# Designing a minibinder against a bacterial hemerythrin-like protein

The target was a bacterial hemerythrin-like domain-containing protein.

Target sequence: MENPAPLVWNDSLITGVAEIDEQHHILVHILNEAGEKLSRGANLDDYEAITHELLSYALYHFETEEALMQEYGYAQDEAPDAHRHEAEHRSFTQQVLAVREQLKAGILTPPDSLMAFLNDWLLRHIMLTDKRLAAFILARRCKAPGSS

Starting binder: QPFPSLSELLESGPKEFAEYFNFEDALEFIEKYKKRERSRFSKRSFIRFYDRVRRGEDGKRALREFKRENPEFDVEPLEEFLEEVYEERRRRQ

Computed backbone of the complex, before any changes:
Amino acid sequence: MENPAPLVWNDSLITGVAEIDEQHHILVHILNEAGEKLSRGANLDDYEAITHELLSYALYHFETEEALMQEYGYAQDEAPDAHRHEAEHRSFTQQVLAVREQLKAGILTPPDSLMAFLNDWLLRHIMLTDKRLAAFILARRCKAPGSS
Amino acid sequence: QPFPSLSELLESGPKEFAEYFNFEDALEFIEKYKKRERSRFSKRSFIRFYDRVRRGEDGKRALREFKRENPEFDVEPLEEFLEEVYEERRRRQ
């Protein structure tokens, strides 16, 4: 059985878009704290607090990314990628909501399974999907007059 | 147990900070405070302040930098909001 290691913030996670990178750093922090709490033995209240904070911040972060997609024309000019990106956000949201529904019924997702899912999802989303959006944004910032 | 002051909460560390003032509380404060227009501040700036404390940065320093960016911000409404949240949670225990 694989015990998921904590996420390590490092330069490979940086997309180059400050808004996205700042929020990714917080998500890594939230997930590492969740893993620590769950490793000490977690009850329903712990799971509720963990999934509540994670979902609230993730939704804010997804809002940031989707606003950037609109601002830079990603949904127009890279429609398949934009649709896939938004679908990943919806899928993650639904999966966390499903965990929360089980909590209401008194059913605890196994800690190792929950953390493996969350850590793997975040790493893949950053490395594959968010970096694609960020590359698009950076290219547009370099061409626009007055861009930094 | 007595309610921690804002100063005490900012010194308590990220885990205790989040127990008394989680991210949804921060969003609720922003919405309520802006509707009342007691002072002006940016939503993004406040969330960055929250994020810095949540990451374990020096909370008093983070607050000072937020105030520098938002010179019209009055901390009293934040202190009042924290007290309301604490009282609400205590009654539910």

All structures here were computed, as was every verdict on whether a change strengthened or weakened binding, and none was measured.

## The binder's third and fourth helices

The first variant put tyrosine in place of the binder's Phe23 and tryptophan in place of its Asp51, and the complex was predicted to be far less stable. Phe23, in the third helix, had rested against the target's Ser56, Tyr57 and Tyr60. Asp51, in the fourth, had touched the target's Ile26 and hydrogen-bonded to its Tyr57. The variant could not be placed reliably, and either larger side chain may have crowded the site.

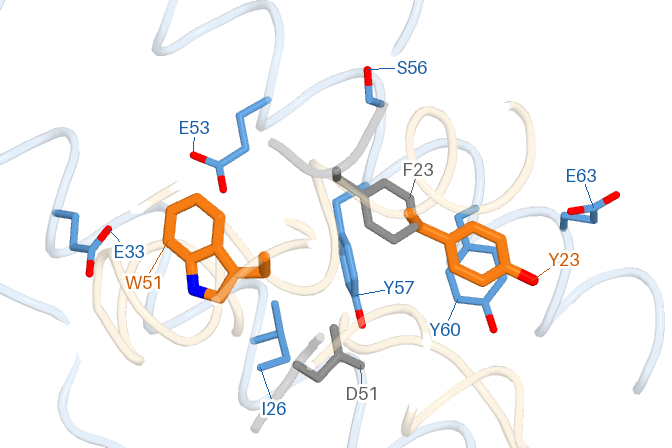
Tyrosine at 23 and tryptophan at 51 laid onto the earlier pose near the target's Ile26, Tyr57 and Tyr60, with old side chains gray, new ones orange and target residues blue. These views use one predicted model apiece and draw its polar contacts as dashes; the text follows the consensus of the predictions, so the two can differ.

Serines in place of the binder's Glu24 and Arg55 raised predicted affinity. Glu24 had hydrogen-bonded to the target's His52 and Ser56, and serine kept the His52 bond. Arg55 had leaned on the target's Ile26, whereas serine only grazed its Glu22. Shedding an acid near the target's Glu53 may have helped, although the binder's Asp51 and Glu57 now sat near the like-charged Glu22. The pair was carried forward as the running best.

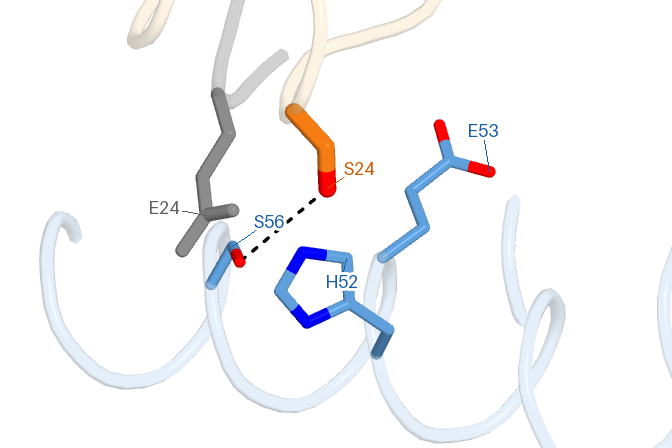
Serine in place of Glu24, beside the target's His52, Glu53 and Ser56.

With leucine in place of Phe23, the binder appeared in the model to fall far short of the running best. No dependable pose replaced the ring's contacts with the target's Ser56, Tyr57 and Tyr60. Leucine is also hydrophobic, so this lone replacement suggested that the site needed the shape of a flat ring as well.

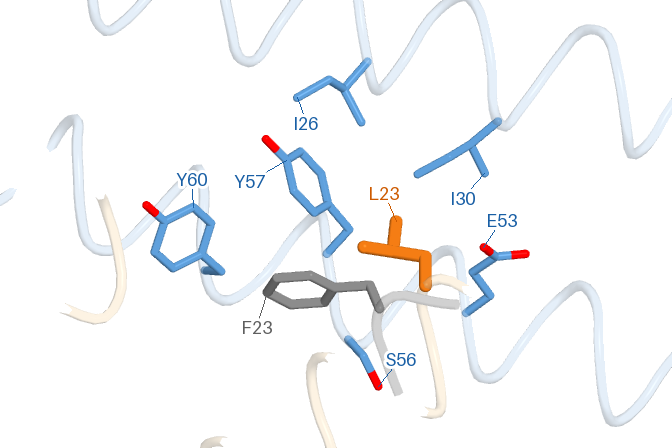
Leucine in place of Phe23, near the target's Ser56, Tyr57 and Tyr60.

When the binder acquired glycine in place of Asn22 and tyrosine in place of Phe23, the computed complex was much less stable. Asn22, in the loop before the third helix, had touched the target's Glu53. The variant's position was uncertain: glycine might have loosened the loop, or tyrosine's hydroxyl might have found no room.

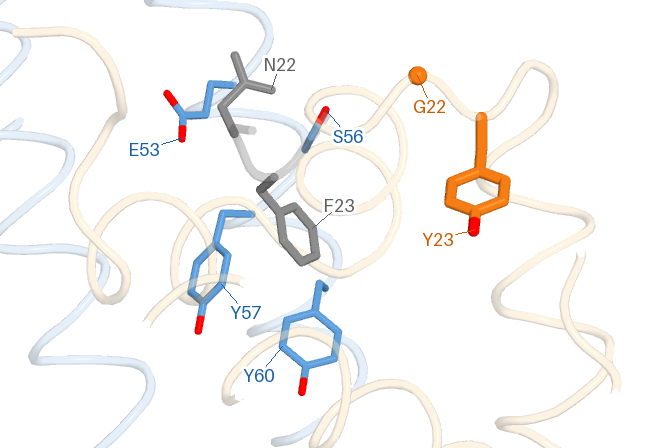
Glycine at 22 and tyrosine at 23 laid onto the earlier pose, by the target's Glu53, Tyr57 and Tyr60.

Tyrosine in place of Asn22, with valine in place of Phe23, sent predicted affinity sharply down. No trustworthy arrangement emerged. Valine was probably too short to cover the target's tyrosines, and a ring added one position earlier evidently did not compensate.

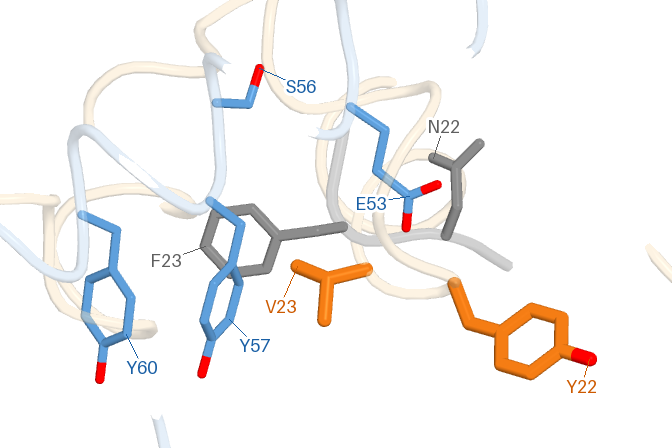
Tyrosine at 22 and valine at 23 laid onto the earlier pose, by the target's Glu53, Tyr57 and Tyr60.

## Around the target's Ile26 and Tyr60

With methionine in place of Asp51, the binder was predicted to underperform the running best badly. In the running best, the aspartate hydrogen-bonded to the target's Tyr57 and Tyr60. Methionine kept only the contact with the target's Ile26, and the binder shifted. Those bonds apparently mattered more than escaping the repulsion from the target's Glu22.

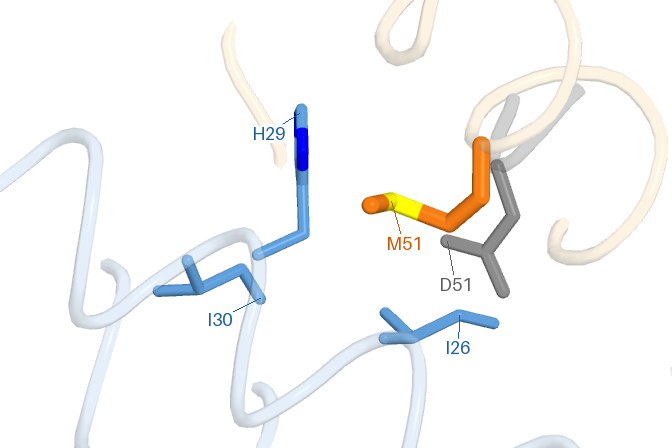
Methionine in place of Asp51 near the target's Ile26, His29 and Ile30, with the old binder laid onto the new pose.

Given serine in place of Phe23 and valine in place of Ile47, the binder formed a far less stable modelled complex. Both original residues had pressed against the target's Tyr60, with Ile47 reaching it from the fourth helix. Shrinking them plausibly left that ring exposed, though no pose was firm enough to show it.

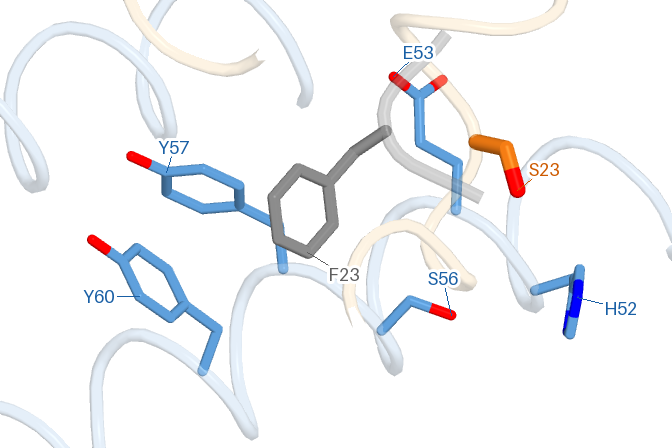
Serine in place of Phe23 laid onto the earlier pose, facing the target's Ser56, Tyr57 and Tyr60.

Methionine in place of the binder's Arg54 lowered predicted affinity greatly. The arginine had both lain against the target's Ile26 and formed a salt bridge with its Glu33. Methionine preserved the nonpolar contact but could not pair with the acid, which pointed to the positive charge as the valuable part.

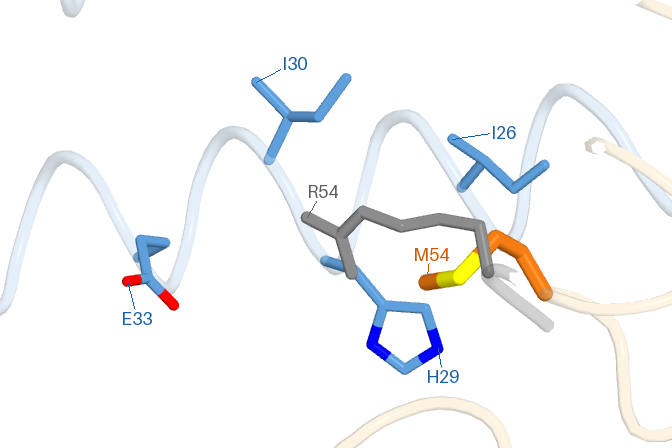
Methionine in place of Arg54, near the target's Ile26 and Glu33.

## The edges of the interface and beyond

With glutamate in place of Ser24 and glycine in place of Glu76, the binder was computed to underperform the running best. The restored glutamate kept the hydrogen bond to the target's His52 and added one to the backbone of its Glu53, while the binder's Asn22 lost touch with Glu53. Position 76 had no lasting target contact either way. Bringing two acids together could have been costly, as could putting flexible glycine in the sixth helix.

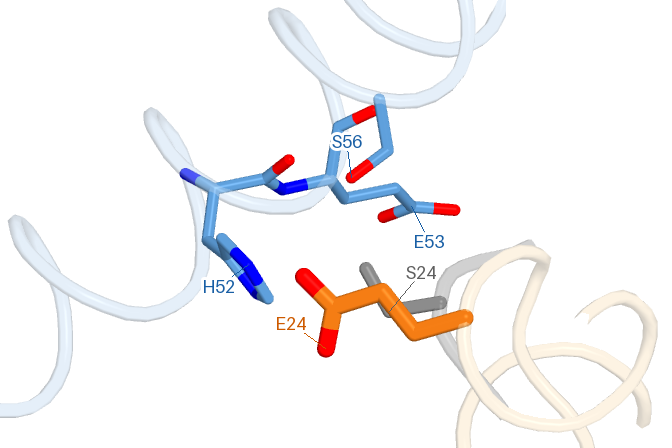
Glutamate in place of Ser24, beside the target's His52, Glu53 and Ser56.

Once the binder had asparagine in place of Phe23 and lysine in place of Arg52, the complex was expected to be far less stable. Its placement became unreliable. Arg52 had only brushed the target's Glu22, and lysine retained its charge, so losing the ring against the target's tyrosines seemed the likelier cause.

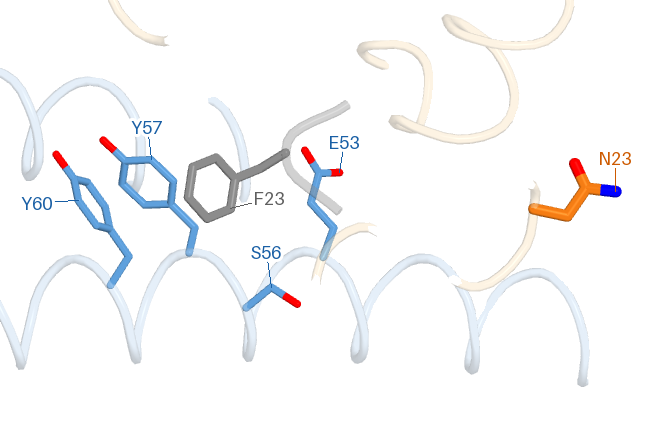
Asparagine in place of Phe23 laid onto the earlier pose, near the target's Ser56, Tyr57 and Tyr60.

Lysine in place of Glu16, in the binder's second helix, moved predicted affinity up. Neither side chain touched the target consistently, so the contacts did not explain the gain. A more positive binder may simply have suited this acid-rich site. The variant became the running best.

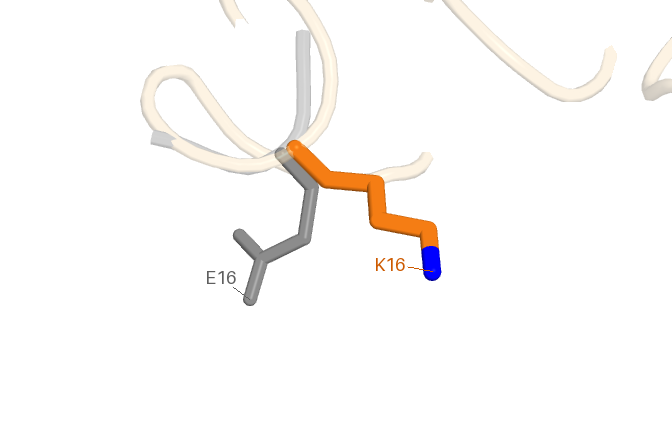
Lysine in place of Glu16, with no target residue close enough to be drawn.

## Along the target's Tyr57 and its neighbors

With alanine in place of Ser24 and lysine in place of Asp51, the binder appeared by prediction to trail the running best by a wide margin. Ser24 had touched the target's His52, and no credible pose was found for the variant. Lysine might have complemented the target's Glu22, but it is long and cannot accept hydrogen bonds from the target's tyrosines as aspartate had.

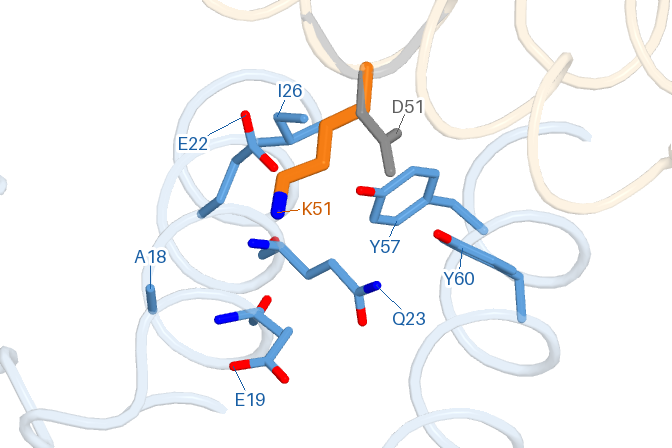
Lysine in place of Asp51 laid onto the earlier pose, near the target's Glu22, Ile26, Tyr57 and Tyr60.

When the binder took tyrosine in place of Asp51 and isoleucine in place of Ser55, the modelled complex lost much of its stability. The binder sat differently, with the tyrosine against the target's Ile26, Ile30 and Tyr57 and hydrogen-bonded to its Glu53. The isoleucine met the target's Ile26 and His29. These contacts apparently did not repay the loss of the original pose and its bonds to Tyr57 and Tyr60.

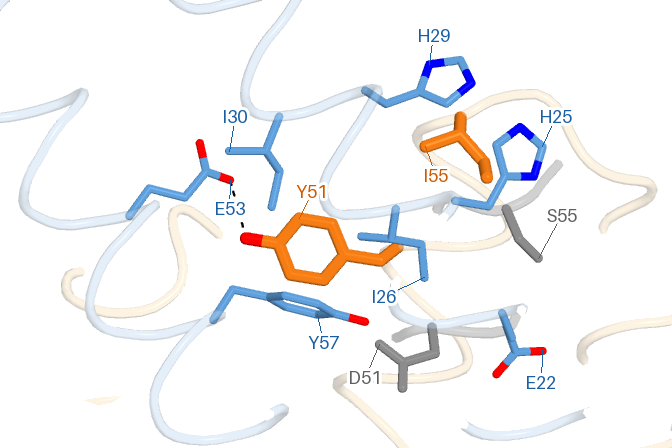
Tyrosine at 51 and isoleucine at 55, among the target's Ile26, His29, Ile30, Glu53 and Tyr57.

Tyrosine in place of the binder's Leu27 cut predicted affinity steeply. This third-helix leucine had only skimmed the target's Ser56, yet the variant had no convincing pose. So light a contact did not explain the drop, though a ring may have crowded the interface or disturbed the binder's own fold.

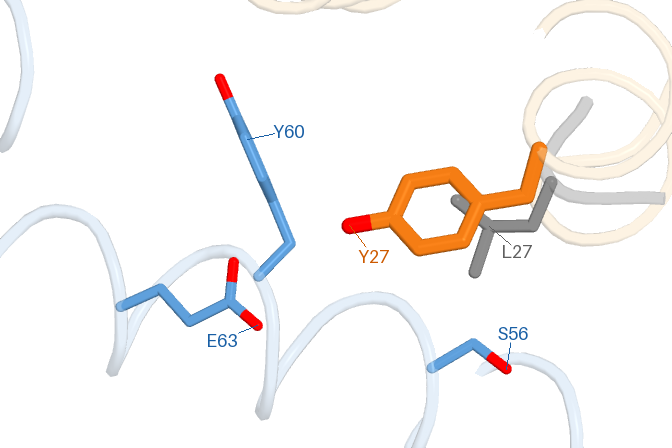
Tyrosine in place of Leu27, near the target's Ser56, Tyr60 and Glu63.

With asparagine in place of Asp51 and threonine in place of Val75, the binder was predicted to outbind the running best by a wide margin. Asparagine kept the hydrogen bonds to the target's Tyr57 and Tyr60 and the contact with its Ile26, and now rested against its Glu22 without a repelling charge. The binder's Ser24 also gained hydrogen bonds to the target's Glu53. Position 75 had no sustained target contact before or after, making asparagine the likelier contributor, though it was not tested alone. Both replacements entered the running best.

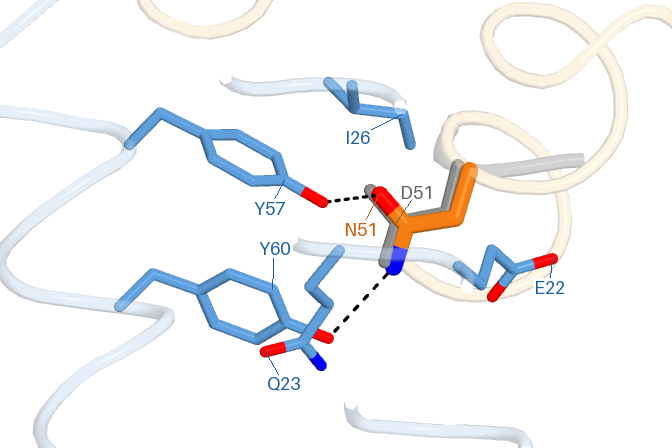
Asparagine in place of Asp51, among the target's Glu22, Ile26, Tyr57 and Tyr60.

Giving the binder methionine in place of Phe23 and aspartate in place of Asn51 made the computed complex far less stable. No reliable pose remained. The variant traded the ring against the target's tyrosines for a flexible chain and returned an acid to the vicinity of its Glu22, and both could have hurt.

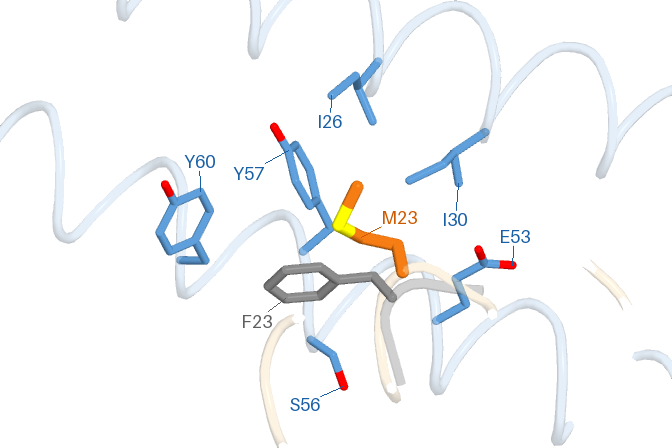
Methionine in place of Phe23, near the target's Ser56, Tyr57 and Tyr60.

## The flanks, toward the target's Ser56 and Glu36

Phenylalanine in place of Leu27, with tyrosine in place of Arg52, brought predicted affinity far down. The original binder residues had made only glancing contact with the target's Ser56 and Glu22, respectively, and the variant's position was unresolved. This fitted a poor tolerance for rings at 27, although removing a positive charge near Glu22 might also have contributed.

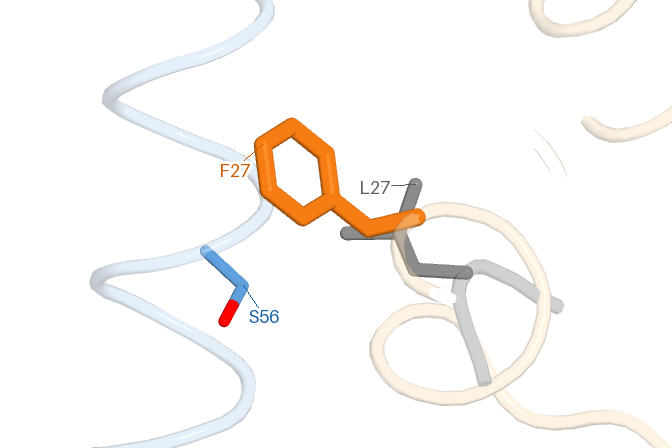
Phenylalanine in place of Leu27, beside the target's Ser56.

With phenylalanine in place of Lys15 and tyrosine in place of Asn51, the binder was expected to fall well below the running best. Its second helix lost Lys15's salt bridge to the target's Glu36. The tyrosine again reached the target's Ile30 and Glu53, giving up the hydrogen bonds to Tyr57 and Tyr60. The binder shifted, and its Phe23 came away from Tyr60. New contacts, including a salt bridge from the binder's Arg48 to the target's Glu22, apparently could not make up the loss.

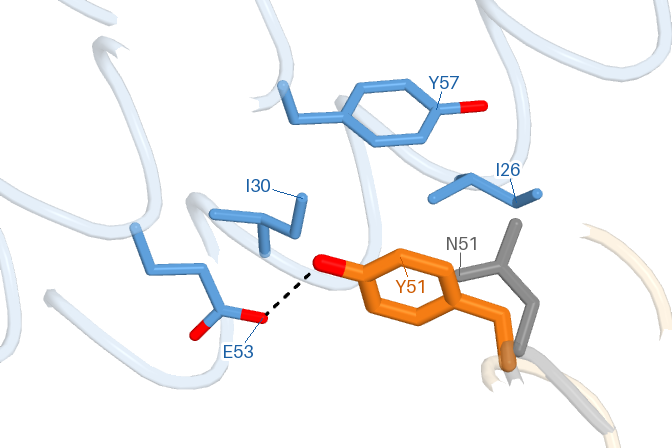
Tyrosine in place of Asn51 near the target's Ile26, Ile30, Glu53 and Tyr57, with the old binder laid onto the new pose.

## The interface as a whole

The best design overall carried Lys16, Ser24, Asn51, Ser55 and Thr75. It was predicted to bind far better than the starting binder, with a confidently modelled interface.

Final sequence: QPFPSLSELLESGPKKFAEYFNFSDALEFIEKYKKRERSRFSKRSFIRFYNRVRSGEDGKRALREFKRENPEFDTEPLEEFLEEVYEERRRRQ

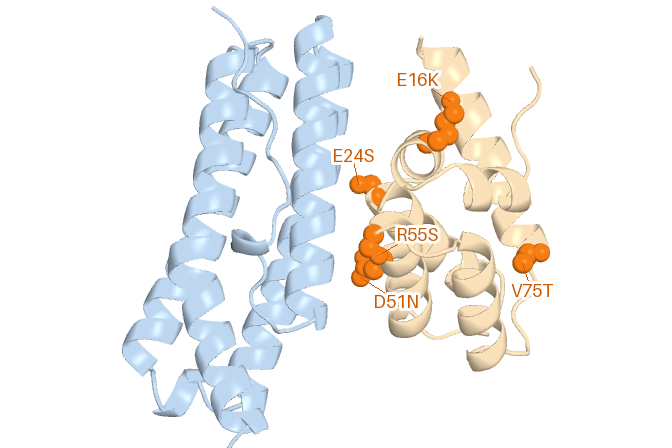
The whole final complex, with the target pale blue, the binder pale orange and side chains that differ from the start as orange spheres.

The predictions favored a binder built around the target's Tyr57 and Tyr60. They called for phenylalanine at binder position 23, covering both rings and the target's Ser56, and a compact polar residue at 51, preferably neutral asparagine, hydrogen-bonding to both tyrosines. Position 54 needed a positive side chain such as arginine to reach the target's Glu33.

Support in the model came from the binder's Lys15 paired with the target's Glu36, its Ile47 against Tyr60, its Asn22 against Glu53, and its Ser24 bonded to Glu53 and Ser56, though none was changed in isolation. Lysine was preferred to glutamate at 16 even without a steady contact.

The predictions argued against replacing Phe23, putting long or bulky side chains at 51, adding rings at 27 or removing the charge at 54. Acids facing the target's Glu22 or Glu53 also looked best avoided, although the binder's Glu57 remained near Glu22 in the final design.